The starting design is a 74-residue minibinder that lays its first strand along an edge strand of its target, a Roadblock/LAMTOR2 domain-containing protein from a Euryarchaeota archaeon. Two binder helices cover a neighboring loop and helix.

Target: MIRSERMVRGRTTSMMEDPPLEIRVPSADDAMGRTLDLLANEITSVRALVVGDRSGLPIASAFRSPTSLTTTAMATLALSAATKVTSSLNLPDPTDILIEAGTSRVLVRLLGNGFTLTSVFSLDENLGLVKLAMEARGREIREILDEMA

Starting design: SNIVYLYVYNLEGQMKYAQELIDEFYNGDLSEFAKEVIKFLLRALLEKLEERLKKDPDNEEVKYWIEEIKKVLS

Predicted structure:
């Protein structure tokens, strides 16, 4: 393993000094982690929860899943396509995308300002309850993201 | 509990994410579409690293990862 936490090759000052991103990780990690954990308990079959930025980069996730590498980019692309569909039909911009794939569902929720919350869960979940949980935790996540900005 | 990572909020996270994306691009069993999604992510990450280099132009690690990402995008 490479020692990525040290100033070995001209990196900026070590994480032991006030690096904004590391301090963000503990304090934002505390609130963000608690919110994602609560959501994971509300959607008991959830396999992945990913928060993404407007560029499609992952901000935070629960569960160490390989799908988290590209999930937020795919959610961003799906939202762009959905927005074109609703625009061409003179509908308001979408707030959610639901994808059903075999025994799984993917729900992508826009949090505003390009932020997204994506969940992957079993078809057996009560979709209405998942939507309510995503809405409630999504508002909390958005507040955390606004404080990070 | 489930672990939360803030991949792109610090330089270490950005470099680790770049490493993981590049490794998956070359060594994953990926469709062409999945490779294009990885390139999309690397472009977004490249923008963040280039902004960091403007603020810290002598950072050799940032320079290294910019060049590694550019190799994939070329």
């Amino acid at each position: 393993m490479i020692r990525s936490e040290r100033m070995v090759r001209g990196r900026t000052t070590s994480m032991m000094e006030d690096p904004p991103l590391e301090i963000r990780v503990p304090s934002a990690d505390d609130a963000m982690g608690r919110t994602l954990d609560l959501l994971a308990n509300e959607i008991t079959s959830v396999r992945a929860l990913v928060v993404g930025d407007r560029s499609g980069l992952p901000i935070a996730s629960a569960f160490r899943s390989p799908t988290s590498l590209t999930t937020t980019a795919m959610a961003t692309l799906a939202l762009s396509a959905a927005t074109k569909v609703t625009s061409s039909l003179n509908l308001p911009d979408p707030t959610d995308i639901l994808i059903e794939a075999g025994t799984s569902r993917v729900l992508v929720r826009l949090l505003g300002n390009g932020f997204t919350l994506t969940s992957v869960f079993s078809l057996d979940e009560n979709l209405g309850l998942v939507k309510l949980a995503m809405e409630a935790r999504g508002r909390e996540i958005r507040e955390i993201l606004d404080e990070m900005a | 509990s489930n672990i939360v990572y803030l991949y792109v909020y610090n330089l270490e996270g950005q470099m680790k994410y770049a490493q993981e994306l590049i490794d998956e691009f070359y060594n994953g069993d990926l469709s062409e579409f999945a490779k294009e999604v990885i390139k999309f992510l690397l472009r977004a990450l490249l923008e963040k690293l280039e902004e960091r280099l403007k603020k810290d132009p002598d950072n050799e690690e940032v320079k290294y990862w910019i060049e590694e990402i550019k190799k994939v995008l070329s």

Structures and changes in binding are all computed, with nothing measured in the lab. Each variant is built on the running best, which changes only when a variant beats it.

Problem: The binder's Glu24 rests on target Leu69, and its Leu41 on target Leu57, Thr70 and Ala73. After Glu24Asp/Leu41Gln, how well is it expected to bind?

Solution: Probably better, making this the running best. Gln41 keeps those neighbors and adds hydrogen bonds to target Thr72 and the backbone of Gly56 and Leu69, while Asp24 only grazes the target. An amide with its partners satisfied may suit this pocket, though neither edit is tested alone.

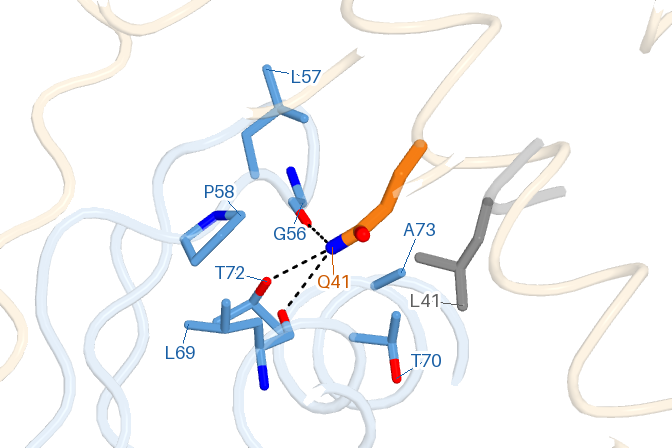
Leu41Gln near target Gly56, Leu69 and Thr72, with the old side chain gray, the new one orange and target residues blue. Throughout, dashed lines are the polar contacts of just the one model drawn; a bond that most other predictions lack is treated as absent in the text.

Problem: The binder's Val4 now brushes target Ala60 and Ser61. Is the interaction likely to be reinforced by Val4Ala?

Solution: No, likely left as is. Ala4 makes similarly faint contacts, suggesting that valine contributes little.

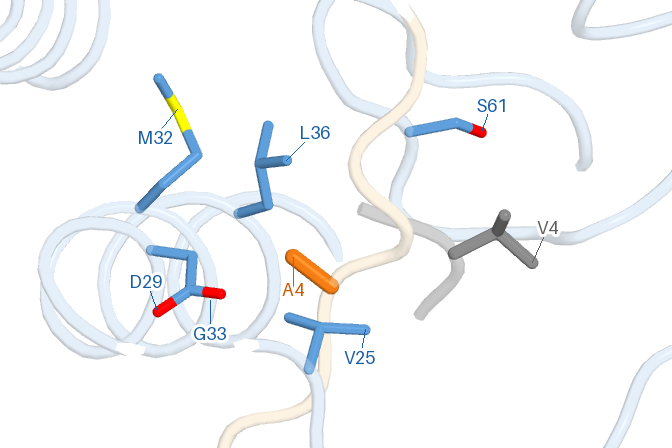
Val4Ala near target Gly33, Leu36 and Ser61, with the old binder laid onto the new pose.

Problem: The binder's Ile3 leans on target Pro26, and its Lys71 has no lasting partner. Should Ile3Met/Lys71Tyr bind worse than the running best?

Solution: No, it is predicted to bind about the same. Met3 skims target Ser61 and Ala62, and Tyr71 stays clear. Small gains and losses elsewhere may cancel.

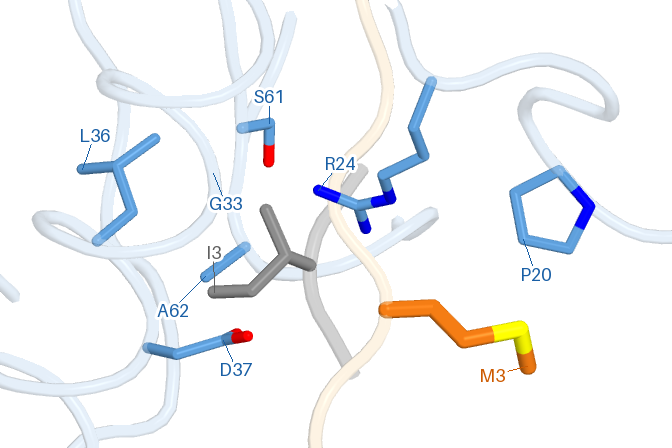
Ile3Met near target Ser61 and Ala62.

Problem: The binder's Val4 sits lightly by target Ala60 and Ser61, and its Tyr64 is off the interface. Does Val4Met/Tyr64Phe make a better binder?

Solution: No, a worse one by prediction. Met4 reaches target Asp18 and Leu21 and pairs backbones with Phe63, but the binder's Gln41 loses its bond to target Leu69. The long side chain may draw the binder out of place.

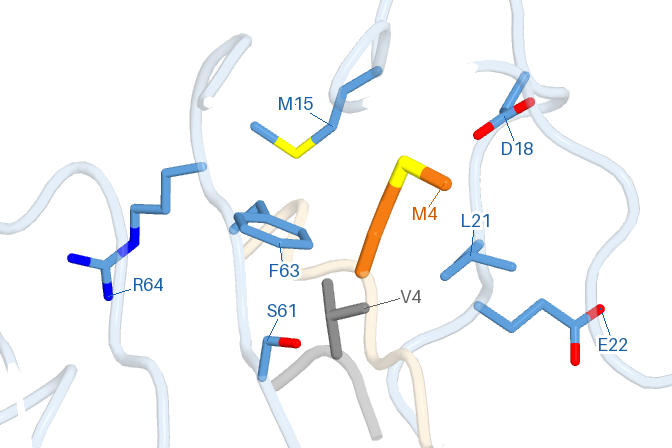
Val4Met near target Asp18, Leu21 and Phe63.

Problem: The binder's Ile3 meets target Pro26, with Val4 still near target Ser61. Would swapping the running best for Ile3Val/Val4Gly improve our hit?

Solution: Yes, a predicted improvement, and both edits carry forward. Val3 settles on target Gly33, Gly4 forms a backbone hydrogen bond with target Ser61, and the binder's Leu6 and Tyr9 gain contacts with target Met148. Less bulk plausibly lets the strands approach.

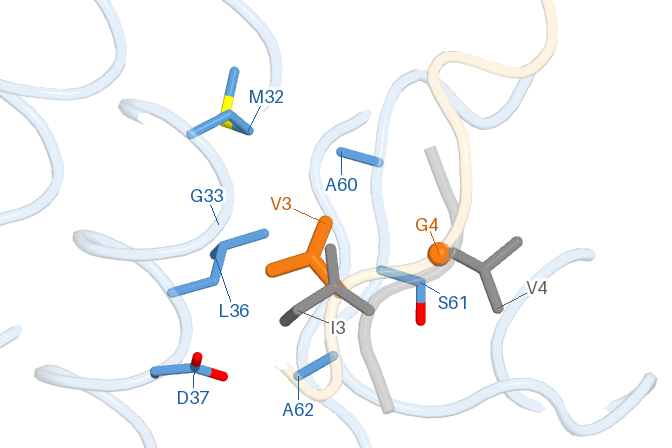
Ile3Val/Val4Gly near target Gly33 and Ser61.

Problem: The binder's Val37 lies against target Thr70 and Met74. What does Val37Leu do to predicted affinity?

Solution: It leaves it about unchanged. Leu37 keeps Met74 but lets go of Thr70, so slightly more bulk seems tolerated without helping.

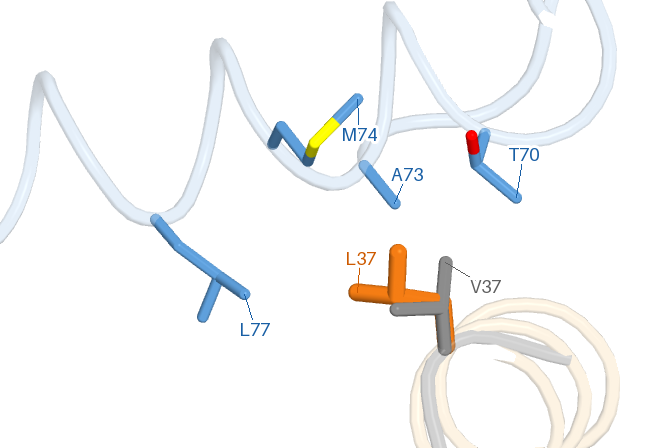
Val37Leu near target Thr70 and Met74, with the old binder laid onto the new pose.

Problem: The binder's Tyr9, Asp24, Val37 and Leu45 touch target Met148, Pro66 (faintly), Thr70/Met74 and Leu57, respectively. After Tyr9Met/Asp24Ile/Val37Met/Leu45Phe, how well should it bind?

Solution: Probably far less well. No reliable complex emerges, so contacts cannot identify a culprit.

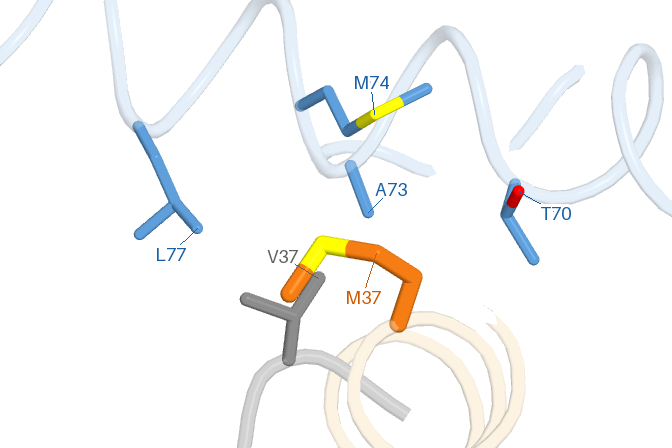
Val37Met near target Thr70, Ala73 and Met74.

Problem: The binder's Val3 rests on target Gly33, and its Asp24 grazes target Pro66. Is Val3Ser/Asp24Phe likely to reinforce the interaction?

Solution: No, likely undermine it. Phe24 lies against Pro66, but Ser3 hardly reaches the target, and the binder's Gly4 loses its backbone bond. Position 3 may need a hydrophobic anchor.

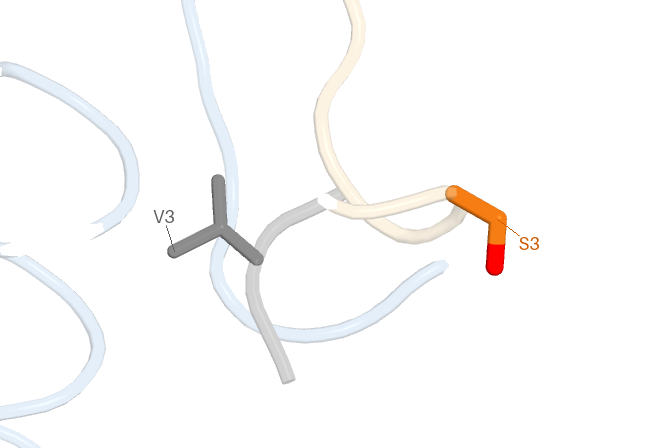
Val3Ser, with the old binder laid onto the new pose and no target residue close enough to draw.

Problem: The binder's Tyr5 contacts target Arg64. Its Tyr7 hydrogen-bonds to target Arg64 and Ile59 and covers Pro58 and Leu69. Should Tyr5Gln/Tyr7His bind worse than the running best?

Solution: Yes, worse in the prediction. Both new residues hydrogen-bond to target Ser61, yet contacts with target Gly33 and Met148 are lost. Added polar bonds apparently do not repay lost packing.

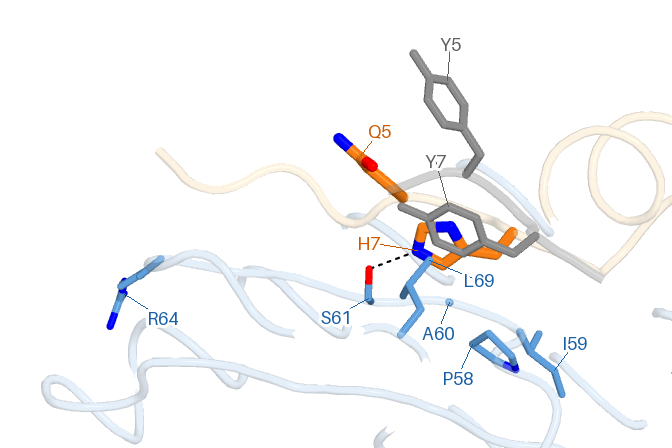
Tyr5Gln/Tyr7His near target Pro58, Ser61 and Arg64.

Problem: The binder's Asn2 skims target Asp37, and its Tyr7 lines the target's edge strand. Its Ala44 and Lys48 touch target Leu57, with Lys48 also salt-bridged to target Asp53. Does Asn2Trp/Tyr7Ser/Ala44Val/Lys48Tyr make a better binder?

Solution: No, a far worse one by prediction, with no dependable placement. Losing the salt bridge or crowding Leu57 could each contribute.

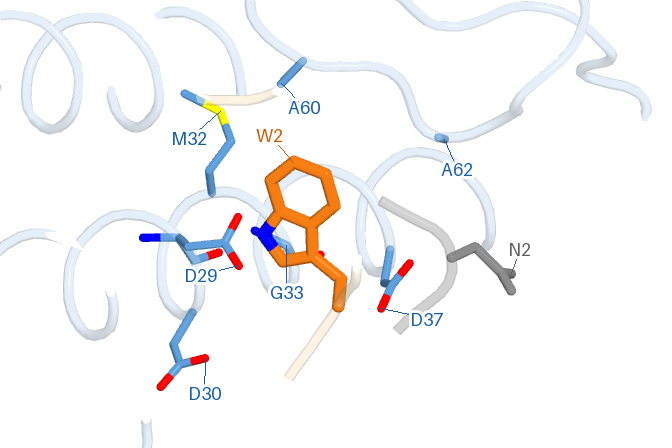
Asn2Trp near target Gly33 and Asp37, with the variant laid onto the earlier pose.

Problem: The binder's Ala44 sits against target Leu57. Would swapping the running best for Ala44Ile improve our hit?

Solution: No, a large predicted setback, leaving no trustworthy binding mode. This single edit suggests there is no room for a branched side chain, consistent with the earlier variant containing valine here.

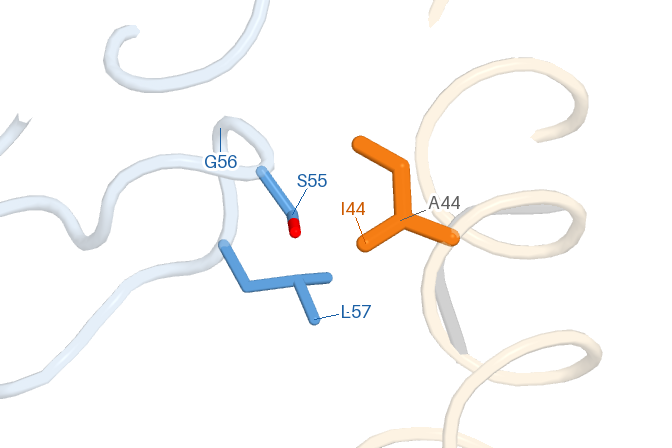
Ala44Ile near target Gly56 and Leu57, with the variant laid onto the earlier pose.

Problem: The binder's Phe40 covers target Ala73 and Leu77. What does Phe40Met do to predicted affinity?

Solution: It lowers it. Met40 keeps both partners, so local contacts do not explain the drop. The binder does move, losing hydrogen bonds to the backbone of target Leu69 and Met148.

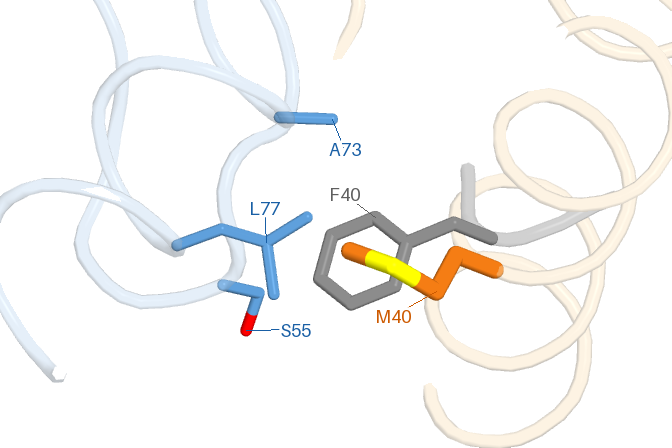
Phe40Met near target Ala73 and Leu77.

Problem: The binder's Tyr17 nestles among target Leu57, Pro58 and Leu69. After Tyr17Trp, how well should it bind?

Solution: Probably less well. Trp17 retains Pro58 and Leu69 but loses Leu57. The double ring may be too broad to seat fully.

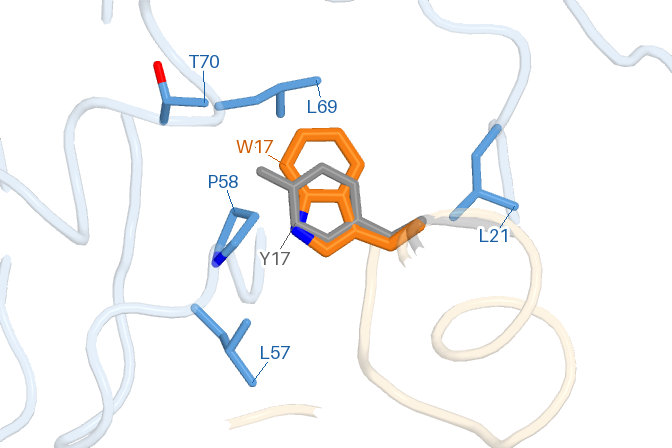
Tyr17Trp near target Leu57, Pro58 and Leu69, with the old binder laid onto the new pose.

Problem: The binder's Phe33 touches target Met74, and its Phe40 covers target Ala73 and Leu77. Is Phe33Val/Phe40Glu likely to reinforce the interaction?

Solution: No, likely undermine it severely. Neither replacement holds a contact. Valine is presumably too short, and a charged glutamate poorly matched to this nonpolar surface.

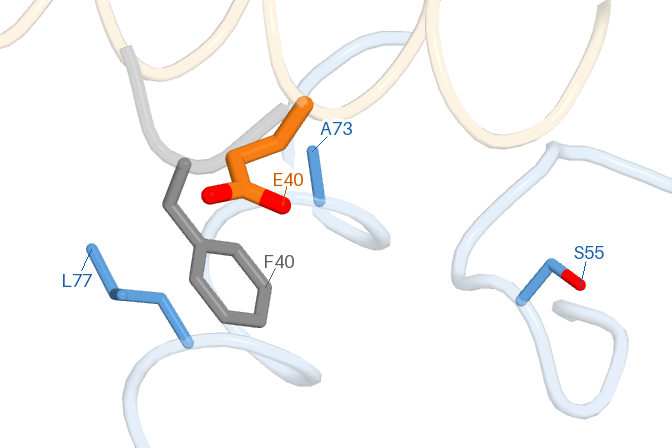
Phe40Glu near target Ala73 and Leu77.

Problem: The binder's Tyr9 rests on target Met148 and hydrogen-bonds to its backbone. Should Tyr9Gly bind worse than the running best?

Solution: No, it is predicted to bind better and becomes the running best. Gly9 forms a backbone hydrogen bond with target Ile59, while the binder's Val3 moves onto target Ala40, Ala62 and Arg64. Removing the ring seems to let the strand slide into a better register.

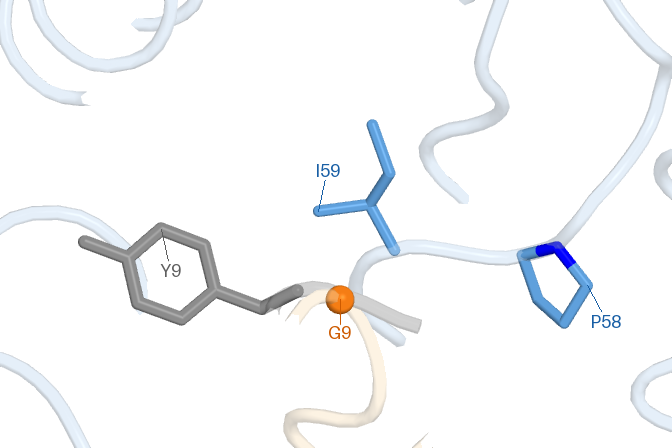
Tyr9Gly near target Pro58 and Ile59, with the old binder laid onto the new pose.

Problem: The binder's Tyr17 still spans target Leu57, Pro58 and Leu69, and its Asp23 brushes target Val8 and Arg9. Does Tyr17Leu/Asp23Asn make a better binder?

Solution: No, a much worse one by prediction. Leu17 keeps only Pro58, Asn23 has no stable partner, and the binder's Gly9 loses its backbone bond. Leucine probably underfills the site, though Asn23 may share the blame.

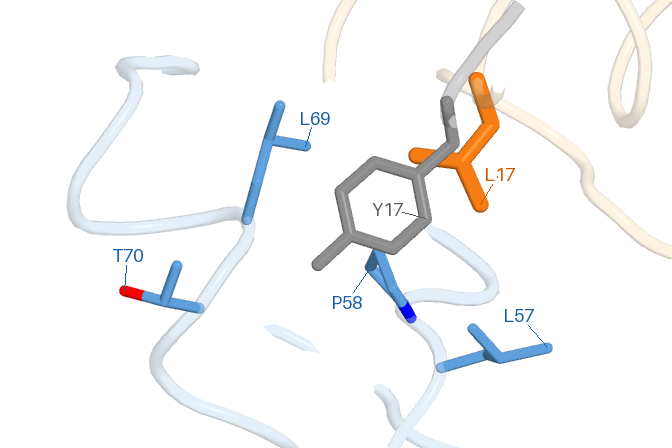
Tyr17Leu near target Leu57, Pro58 and Leu69.

Problem: The binder's Tyr7 now touches target Ile59 and Met148, and its Val8 target Pro58, Ile59 and Leu69. Its Tyr17 and Phe40 keep their earlier partners. Would swapping the running best for Tyr7Phe/Val8Tyr/Tyr17Phe/Phe40Met improve our hit?

Solution: Yes, a predicted improvement, and all four edits carry forward. Phe7 reaches target Ala28 and Asp29 alongside Met148, Tyr8 covers Pro58 and Ile59, and Phe17 and Met40 preserve their predecessors' contacts. Aromatic packing along the strand may help, but no edit is isolated here. Phe40Met was unfavorable alone, so either context matters or the others outweigh it.

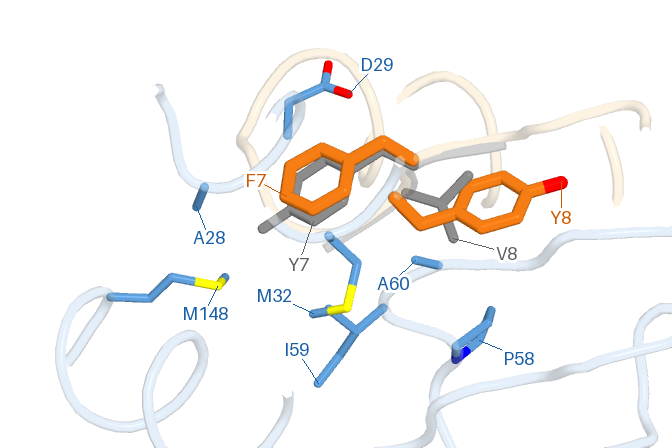
Tyr7Phe/Val8Tyr near target Ala28, Pro58, Ile59 and Met148.

Problem: The binder's Val3 sits among target Ala40, Ala62, Phe63 and Arg64, and its Tyr8 on target Pro58 and Ile59. What does Val3Ala/Tyr8Leu do to predicted affinity?

Solution: It lowers it sharply. Ala3 makes only glancing contact, while Leu8 keeps its backbone bond but trades packing against Ile59 for Leu69. Smaller side chains likely loosen both ends of the strand.

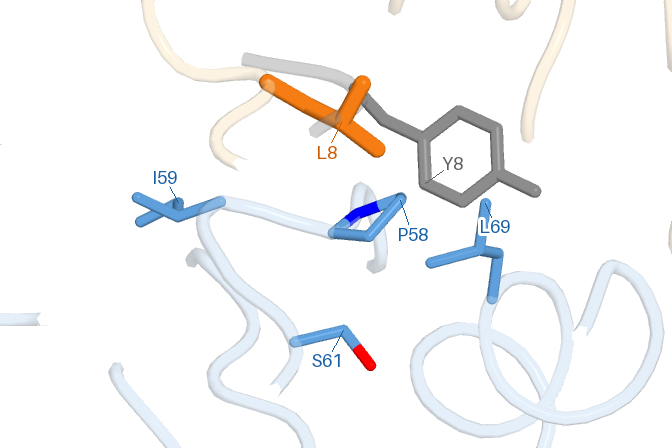
Tyr8Leu near target Pro58, Ile59 and Leu69.

Problem: The binder's Val37 remains against target Thr70 and Met74. After Val37Trp, how well should it bind?

Solution: Probably far less well. Trp37 adds target Ala73, but the binder's Met40 and Gln41 both lose it. The large ring may wedge the helices apart.

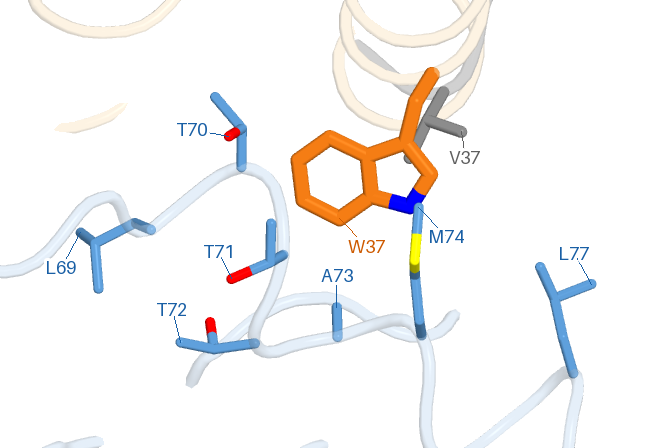
Val37Trp near target Thr70, Ala73 and Met74.

The overall best is the Tyr7Phe/Val8Tyr/Tyr17Phe/Phe40Met variant, which also inherits Ile3Val, Val4Gly, Tyr9Gly, Glu24Asp and Leu41Gln. It is predicted to bind far better than the start, with a confidently modelled interface.

Final design: SNVGYLFYGNLEGQMKFAQELIDDFYNGDLSEFAKEVIKMQLRALLEKLEERLKKDPDNEEVKYWIEEIKKVLS

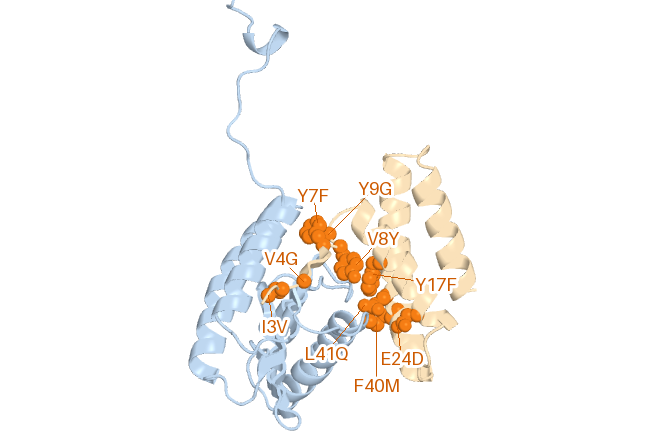
The final complex, with the target pale blue, the binder pale orange and side chains that differ from the start as orange spheres.

The predictions favor a binder strand that pairs its backbone with target Ile59, Ser61 and Phe63. The preferred strand has glycine at binder positions 4 and 9, valine as an anchor at 3, and aromatic rings at 5, 7 and 8.

On the binder's helices, they favor a single aromatic ring at 17, over target Leu57, Pro58 and Leu69, and a glutamine at 41 that hydrogen-bonds to the target backbone. Hydrophobic side chains at 33, 37 and 40 cover the target helix from Thr70 to Leu77. Ala44, Leu45 and Lys48 surround target Leu57, with the lysine also pairing with target Asp53.

They disfavor added bulk at binder position 44 and tryptophan at 17 or 37. On the weaker evidence of combined edits, they also disfavor serine or alanine at 3, leucine at 17 and a negative charge at 40.